# Mutational analysis of a nanobody against a DUF4160 protein

The target was a DUF4160 domain-containing protein from Bacteroidota: MPTISIIDSIKIDVYSREHPPPHFHAIYAEYEELIIISTLETYQGELPKTQRKKVIKWAKGREDILLENFKRLNPRL

The starting nanobody, numbered sequentially along its chain, was: QLQLQESGPGLVKPSETLSLTCTVSGGSSKSAFLLVGWIRQPPGKGLEWIGDIYAGENTDYNPSLENRVTISVDTSKNQFSLKLSSVTAADTAVYYCARLRHDDYGRTRIFVRGQGTLVTVSS

The predicted pose of the binder on its target:
Amino acid sequence: MPTISIIDSIKIDVYSREHPPPHFHAIYAEYEELIIISTLETYQGELPKTQRKKVIKWAKGREDILLENFKRLNPRL
Amino acid sequence: QLQLQESGPGLVKPSETLSLTCTVSGGSSKSAFLLVGWIRQPPGKGLEWIGDIYAGENTDYNPSLENRVTISVDTSKNQFSLKLSSVTAADTAVYYCARLRHDDYGRTRIFVRGQGTLVTVSS
Repeated sequence: MPTISIIDSIKIDVYSREHPPPHFHAIYAEYEELIIISTLETYQGELPKTQRKKVIKWAKGREDILLENFKRLNPRL
Repeated sequence: QLQLQESGPGLVKPSETLSLTCTVSGGSSKSAFLLVGWIRQPPGKGLEWIGDIYAGENTDYNPSLENRVTISVDTSKNQFSLKLSSVTAADTAVYYCARLRHDDYGRTRIFVRGQGTLVTVSS
């Protein structure tokens, strides 16, 4: 299962067969944003402001766990 | 509401290049361009995946078509395109552009699809 967490209907996913830089997906309805794990900055996509704030708040302090999952799912990167 | 609209010639001569453009409007186009692609349906047959482009850079093509297919994006125009070279009658189909997403099993699925446009390859 790619889902790491669900926060107020926002799915946090990390996928295999990915491309650098290490990132996670935040998915809310039609919105989806790829967020760089090391900086918590947007790689691509977008979320509404409220949802993005919730995701960033959740992700702060969890960067090492997110990176560990990315590396586990993408061992050749 | 996110909308995808195909455009391009409906008739293409054999050996020429089929060229289609998809214009993305409404909804969140930035989210849509994370994974977009092309699918076709030949007359009387099922849907056939042509290819997709991930994060504007990483293309993945149907192996049976891969040396004839180019997919590209122009996010400044909210457009992405398909070029299929050296067409034959076998390439006659309804062509759909689509926004794609991963399902809960990591497989790519259609999230939003265009209306489709018939392209006929004929002399």

All structures and binding outcomes described here were computed, and none was measured.

## CDR2 and CDR3 at the target's loops

Round 1 changed binder Ala55 to Leu and Arg101 to Asn. The alanine's backbone had hydrogen-bonded to target Gln44, while the arginine had bonded to the backbone of target Ala29, Glu30 and Tyr31 and formed a salt bridge with Glu32. Predicted affinity improved, and the variant became the baseline. Asn101 made no lasting contact, but Leu55 packed against target Leu34, Tyr43 and Gln44, suggesting that added hydrophobic burial outweighed the lost polar bonds.

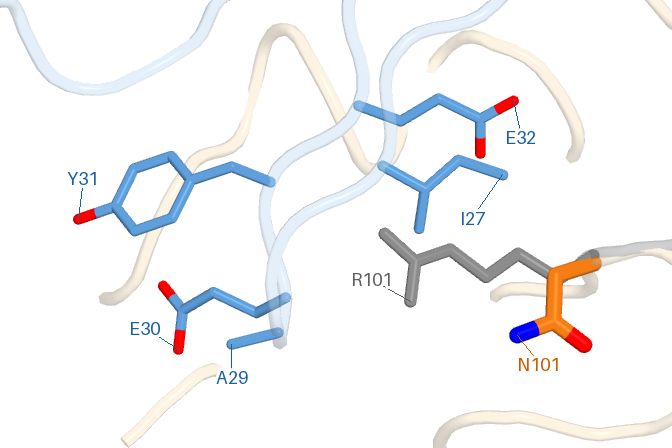
Arg101 to Asn near target Ala29 to Glu32, with the old side chain gray, the new one orange and target residues blue. The close-ups each come from a single predicted structure, whose polar contacts are dashed; only those that persist from model to model count as bonds in the text.

## CDR1 and its neighbors around target Glu32

Round 2 changed binder Lys30 to Arg and Ser31 to Asn. The lysine had rested on target Gly45 and Glu46, and the serine had hydrogen-bonded to the backbone of target Glu32 and Glu46. Were these mutations adopted, the target was expected to be held far more weakly. No reliable complex emerged, perhaps because asparagine could not fit where a small hydroxyl had reached the backbone.

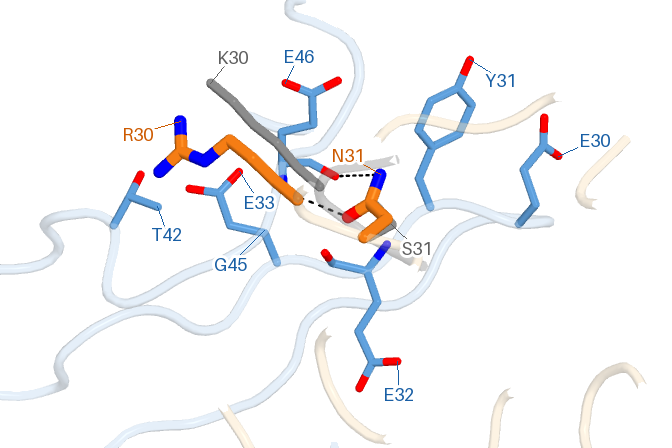
Lys30 to Arg and Ser31 to Asn beside target Glu32, Gly45 and Glu46.

Round 3 changed binder Leu34 to Ile and Leu55 to Ala. The former had touched target Glu32, Leu34, Gln44 and Gly45, and the latter target Leu34, Tyr43 and Gln44. After these mutations, computed affinity was lower. Ile34 kept the same partners, whereas Ala55 reached only target Tyr43, making the shortened side chain the likelier cause.

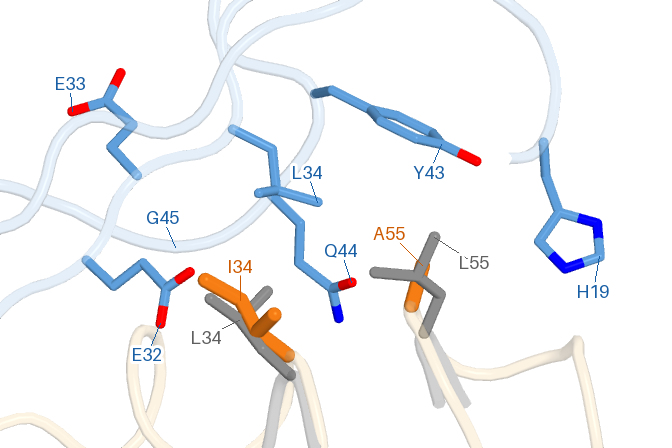
Leu34 to Ile and Leu55 to Ala facing target Leu34, Tyr43 and Gln44.

## Contacts with target Tyr15, His19 and Glu30

Round 4 changed binder His102 to Ile and Phe111 to Asn, replacing rings that had lain against target Tyr15 and Glu30, respectively. The modelled interface was plausibly much less stable. The binder could not be placed with confidence, so lost ring packing remained only a possible explanation.

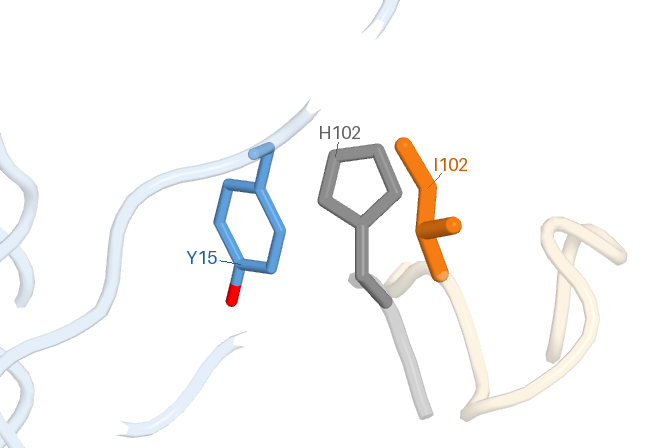
His102 to Ile beside target Tyr15, overlaid on the baseline pose.

Round 5 changed binder Ser28 to Leu and Arg99 to Phe. The serine had hydrogen-bonded to target Glu46 and, through its backbone, Glu30; the arginine had bonded to the backbone of Glu30. Predicted affinity was severely compromised, and the binding geometry was unresolved. Neither new side chain can form hydrogen bonds, probably a poor match for this acidic patch.

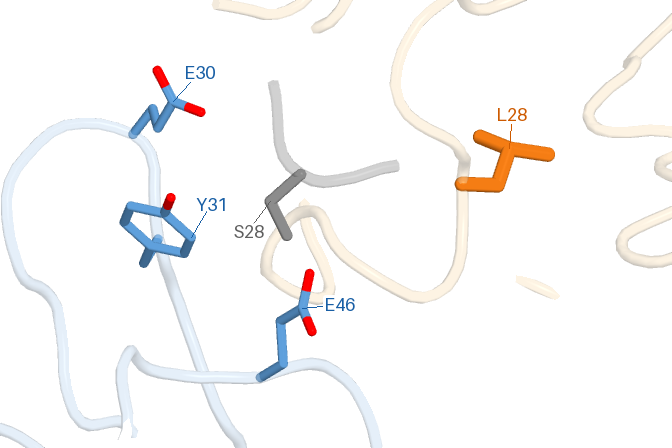
Ser28 to Leu among target Glu30, Tyr31 and Glu46, overlaid on the baseline pose.

Round 6 changed binder Tyr54 to Asn and Leu55 to Tyr. Tyr54 had hydrogen-bonded to target Glu18 and His25 and leaned on His19, while Leu55 had covered target Leu34, Tyr43 and Gln44. With this pair, the target was predicted to be held much more weakly, in no dependable orientation. Asparagine may have been too short to span the tyrosine's partners, or the new ring too bulky.

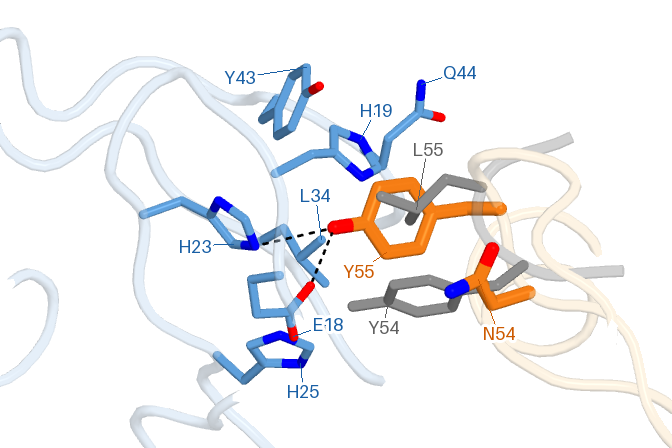
Tyr54 to Asn and Leu55 to Tyr near target Glu18, His25 and Tyr43.

Round 7 changed binder Ser28 to Tyr and His102 to Tyr. The serine had sat against target Tyr31 and Glu46, and the histidine against target Tyr15. Afterwards, modelled affinity was far lower. No trustworthy structure resulted, although crowding at the small serine's site was a reasonable suspicion.

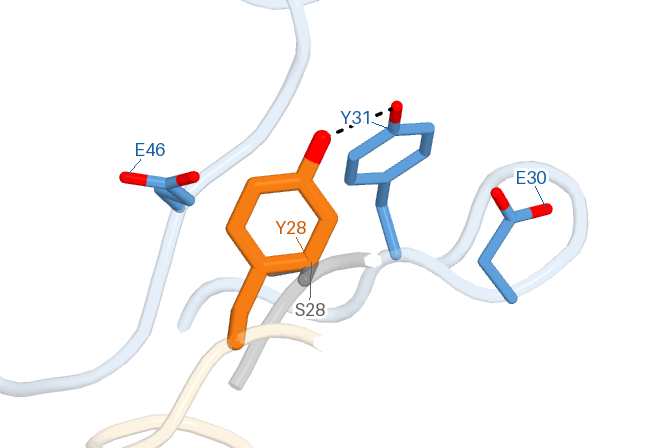
Ser28 to Tyr beside target Glu30, Tyr31 and Glu46.

Round 8 changed binder Leu55 to Ser and Glu57 to Arg. The leucine had packed against target Leu34, Tyr43 and Gln44, whereas the glutamate had no regular partner. The computed interface was plausibly far less stable, and its contacts were uncertain. Losing the leucine's nonpolar surface would fit round 3, though the charge reversal may have contributed.

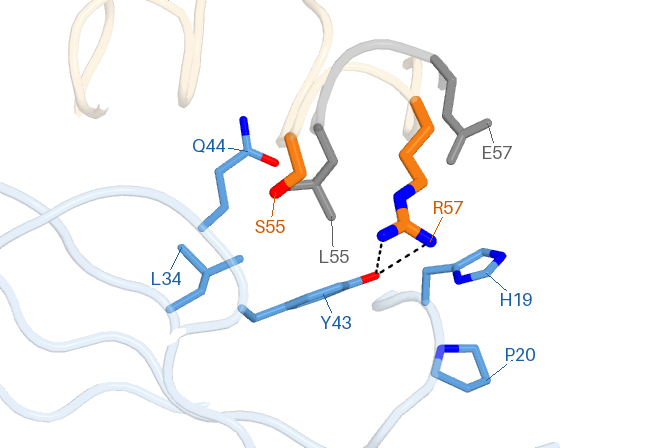
Leu55 to Ser and Glu57 to Arg near target His19, Leu34 and Tyr43.

Round 9 changed binder Ser28 to Asp and Phe111 to Leu. Both old residues had contacted target Glu30, and the serine also Tyr31 and Glu46. Predicted affinity was heavily compromised, with no convincing bound arrangement. A carboxylate so close to the target's glutamates may have been repelled.

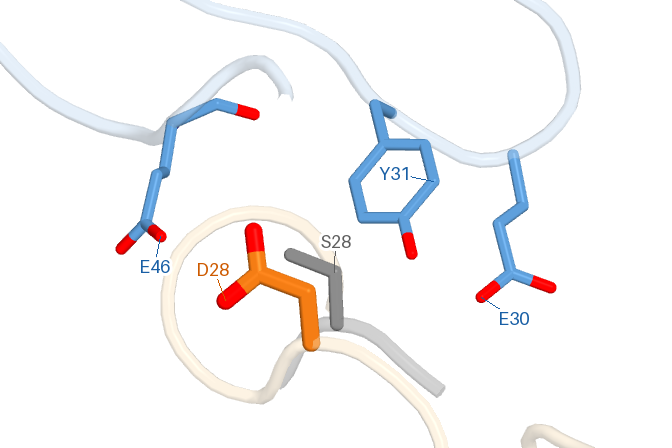
Ser28 to Asp near target Glu30, Tyr31 and Glu46.

## The target's Ala29 to Leu34 segment and its surroundings

Round 10 changed binder Leu34 to Ile and Asn101 back to Arg. The leucine had touched target Glu32, Leu34, Gln44 and Gly45, while the asparagine had no persistent contact. With these mutations, the target was expected to be held more tightly, and both entered the baseline. Ile34 retained the leucine's partners. Arg101 regained its backbone bonds and its salt bridge to target Glu32, the likely source of the gain, although it was not tested alone.

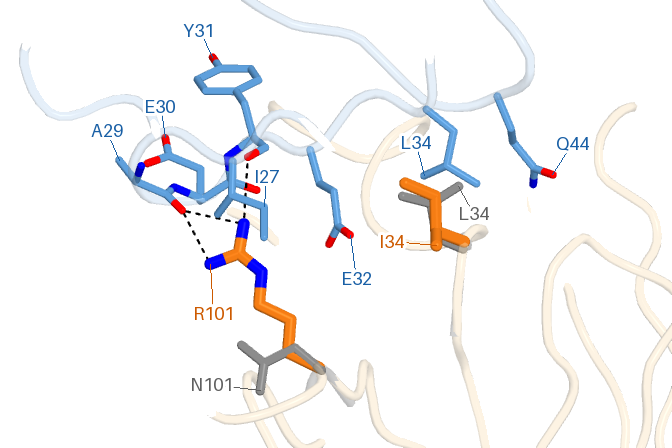
Leu34 to Ile and Asn101 to Arg beside target Ala29 to Glu32 and Gln44.

Round 11 changed binder Asn58 to Arg and Arg99 to Met. The asparagine had rested on target His19, and the arginine had bonded to the backbone of target Glu30. After these mutations, computed affinity was much lower. Arg58 hydrogen-bonded to the backbone of target Arg17, but Met99 only grazed Glu30, and binder Arg101 lost its bond to target Tyr31. The new bond apparently could not offset those losses.

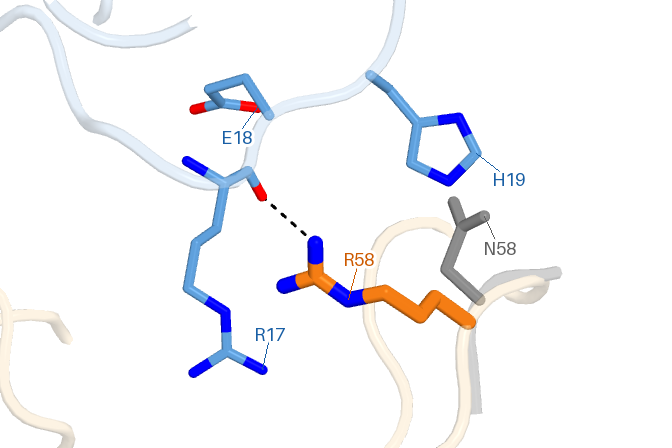
Asn58 to Arg beside target Arg17, Glu18 and His19.

Round 12 changed binder Ile34 back to Leu and Phe111 to Asp. The isoleucine had contacted target Glu32, Leu34, Gln44 and Gly45, and the phenylalanine target Glu30. The modelled interface was plausibly more stable, and this variant became the baseline. Binder Leu34 kept the same partners and Asp111 had no steady one. The backbones of binder Ser28 and Leu55 gained bonds to target Glu30 and Gln44, respectively, while binder Tyr54, Arg101 and Asp104 lost some contact. These mixed shifts did not clearly explain the gain.

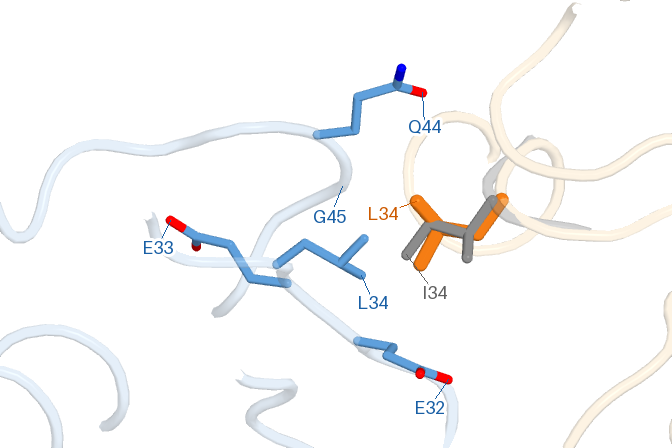
Ile34 to Leu against target Glu32, Leu34, Gln44 and Gly45.

## The start of CDR1 and the other binding loops

Round 13 changed binder Gly27 to Ala and Tyr54 to Asn. The glycine had only brushed target Glu30, whereas the tyrosine had bridged target Glu18 and His25. Predicted affinity was greatly compromised, and no credible pose was obtained. As in round 6, losing the tyrosine's reach was a likely cause.

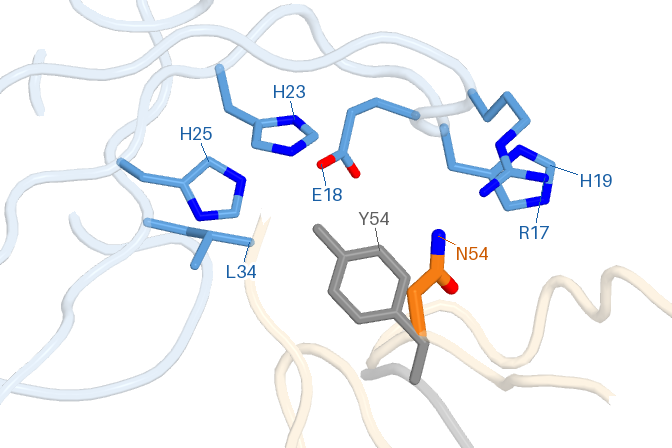
Tyr54 to Asn among target Glu18, His19 and His25.

Round 14 changed binder Ser28 to Asn and His102 to Phe. The serine had engaged target Glu30, Tyr31 and Glu46, and the histidine target Tyr15. Were the pair adopted, the target was predicted to be held more weakly. Asn28 preserved the serine's hydrogen bonds, Phe102 touched target Tyr15 and His25, and binder Lys30 gained a salt bridge to target Glu46. Binder Arg101 lost its bond to target Tyr31, but the contacts otherwise offered little explanation.

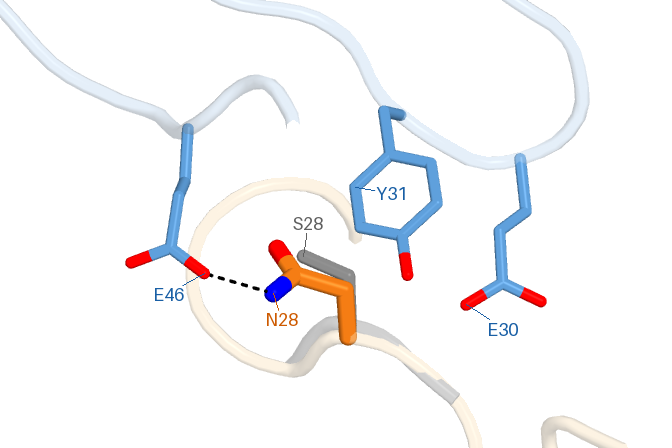
Ser28 to Asn beside target Glu30, Tyr31 and Glu46.

Round 15 changed binder Gly27 to His and Arg99 to His. The glycine had skimmed target Glu30, and the arginine had bonded to its backbone. Afterwards, modelled affinity was far lower and the binder's placement uncertain. Histidine may have lacked the arginine's reach, or restricted a loop that needed glycine's flexibility.

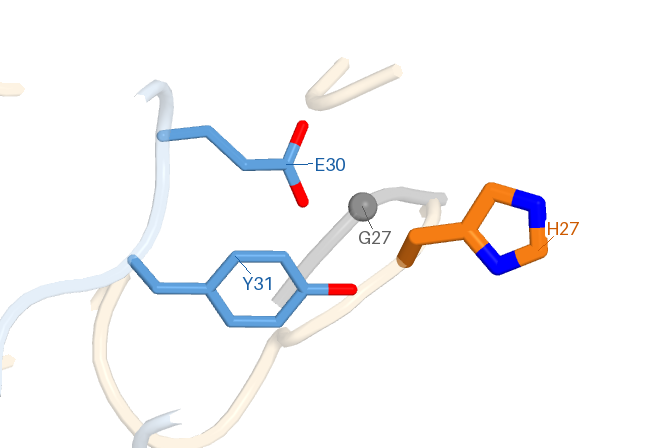
Gly27 to His near target Glu30 and Tyr31, overlaid on the baseline pose.

Round 16 changed binder Gly27 to Thr and Leu34 to His. The glycine had scarcely met target Glu30, while the leucine had nestled against target Glu32, Leu34, Gln44 and Gly45. The computed interface was plausibly much less stable, with no well-defined geometry. A polar ring may have suited the leucine's site poorly, and threonine may have strained CDR1.

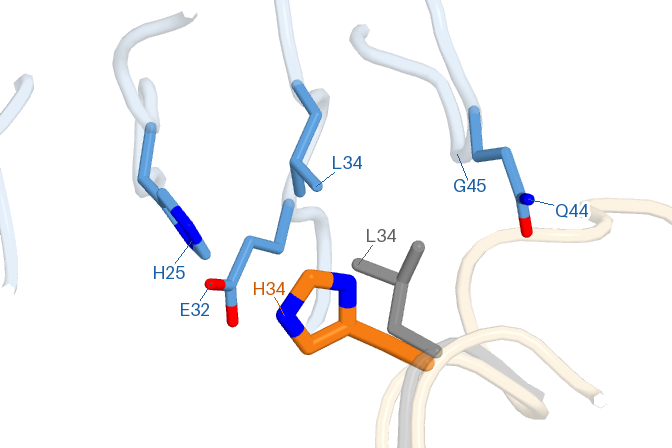
Leu34 to His near target Glu32, Leu34 and Gln44, overlaid on the baseline pose.

Round 17 changed binder Gly27 to Ile and Gly106 to His. The first glycine had made glancing contact with target Glu30, the second with target Pro2 and Tyr15. Predicted affinity was severely compromised. Ile27 packed against target Tyr31, and His106 met target Tyr15 and bonded to the backbone of Ser16. However, binder Ser28 lost its contact with target Glu46, suggesting that the added bulk displaced CDR1.

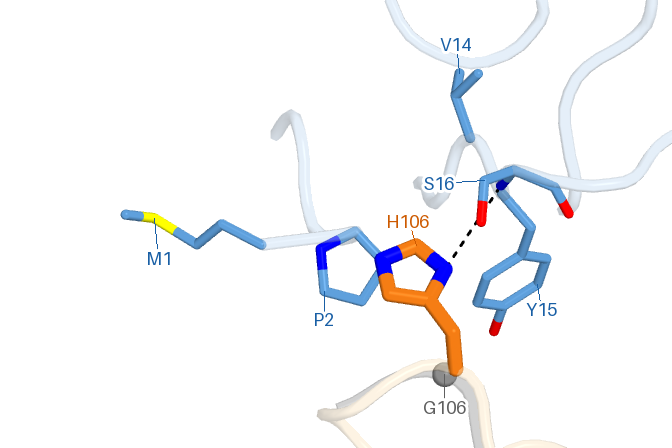
Gly106 to His beside target Pro2, Tyr15 and Ser16.

## The interface as a whole

The best design came from round 12 and was predicted to bind far better than the start, from which it differed by Ala55 to Leu and Phe111 to Asp: QLQLQESGPGLVKPSETLSLTCTVSGGSSKSAFLLVGWIRQPPGKGLEWIGDIYLGENTDYNPSLENRVTISVDTSKNQFSLKLSSVTAADTAVYYCARLRHDDYGRTRIDVRGQGTLVTVSS

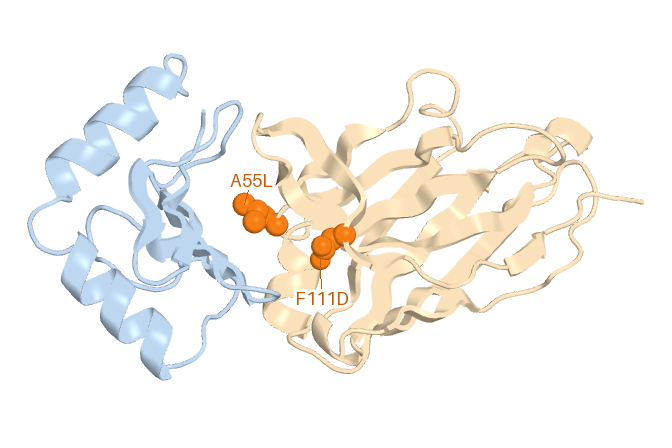
The final complex, with the target pale blue, the binder pale orange and side chains differing from the start as orange spheres.

Because mutations came in pairs, preferences at single positions remained inferences. The predictions favored aliphatic side chains over target Leu34 and the Tyr43 to Gly45 loop: leucine at binder position 55, and leucine or isoleucine at 34. Around these, they favored small hydroxyl residues at binder positions 28 and 31 for target Glu46 and Glu32, Tyr54 for target Glu18 and His25, and arginines at 99 and 101 along the acidic segment around target Glu30. Binder His102 against target Tyr15 and the untested salt bridge from binder Asp104 to target Lys11 were retained, whereas position 111 needed no aromatic ring.

The predictions disfavored variants that replaced binder Gly27, put bulky or acidic groups at 28, introduced histidine at 34, shortened 54 or 55, or gave up Arg99. New contacts elsewhere did not appear to compensate for disturbing the hydrogen bonds around target Glu30 and Glu46.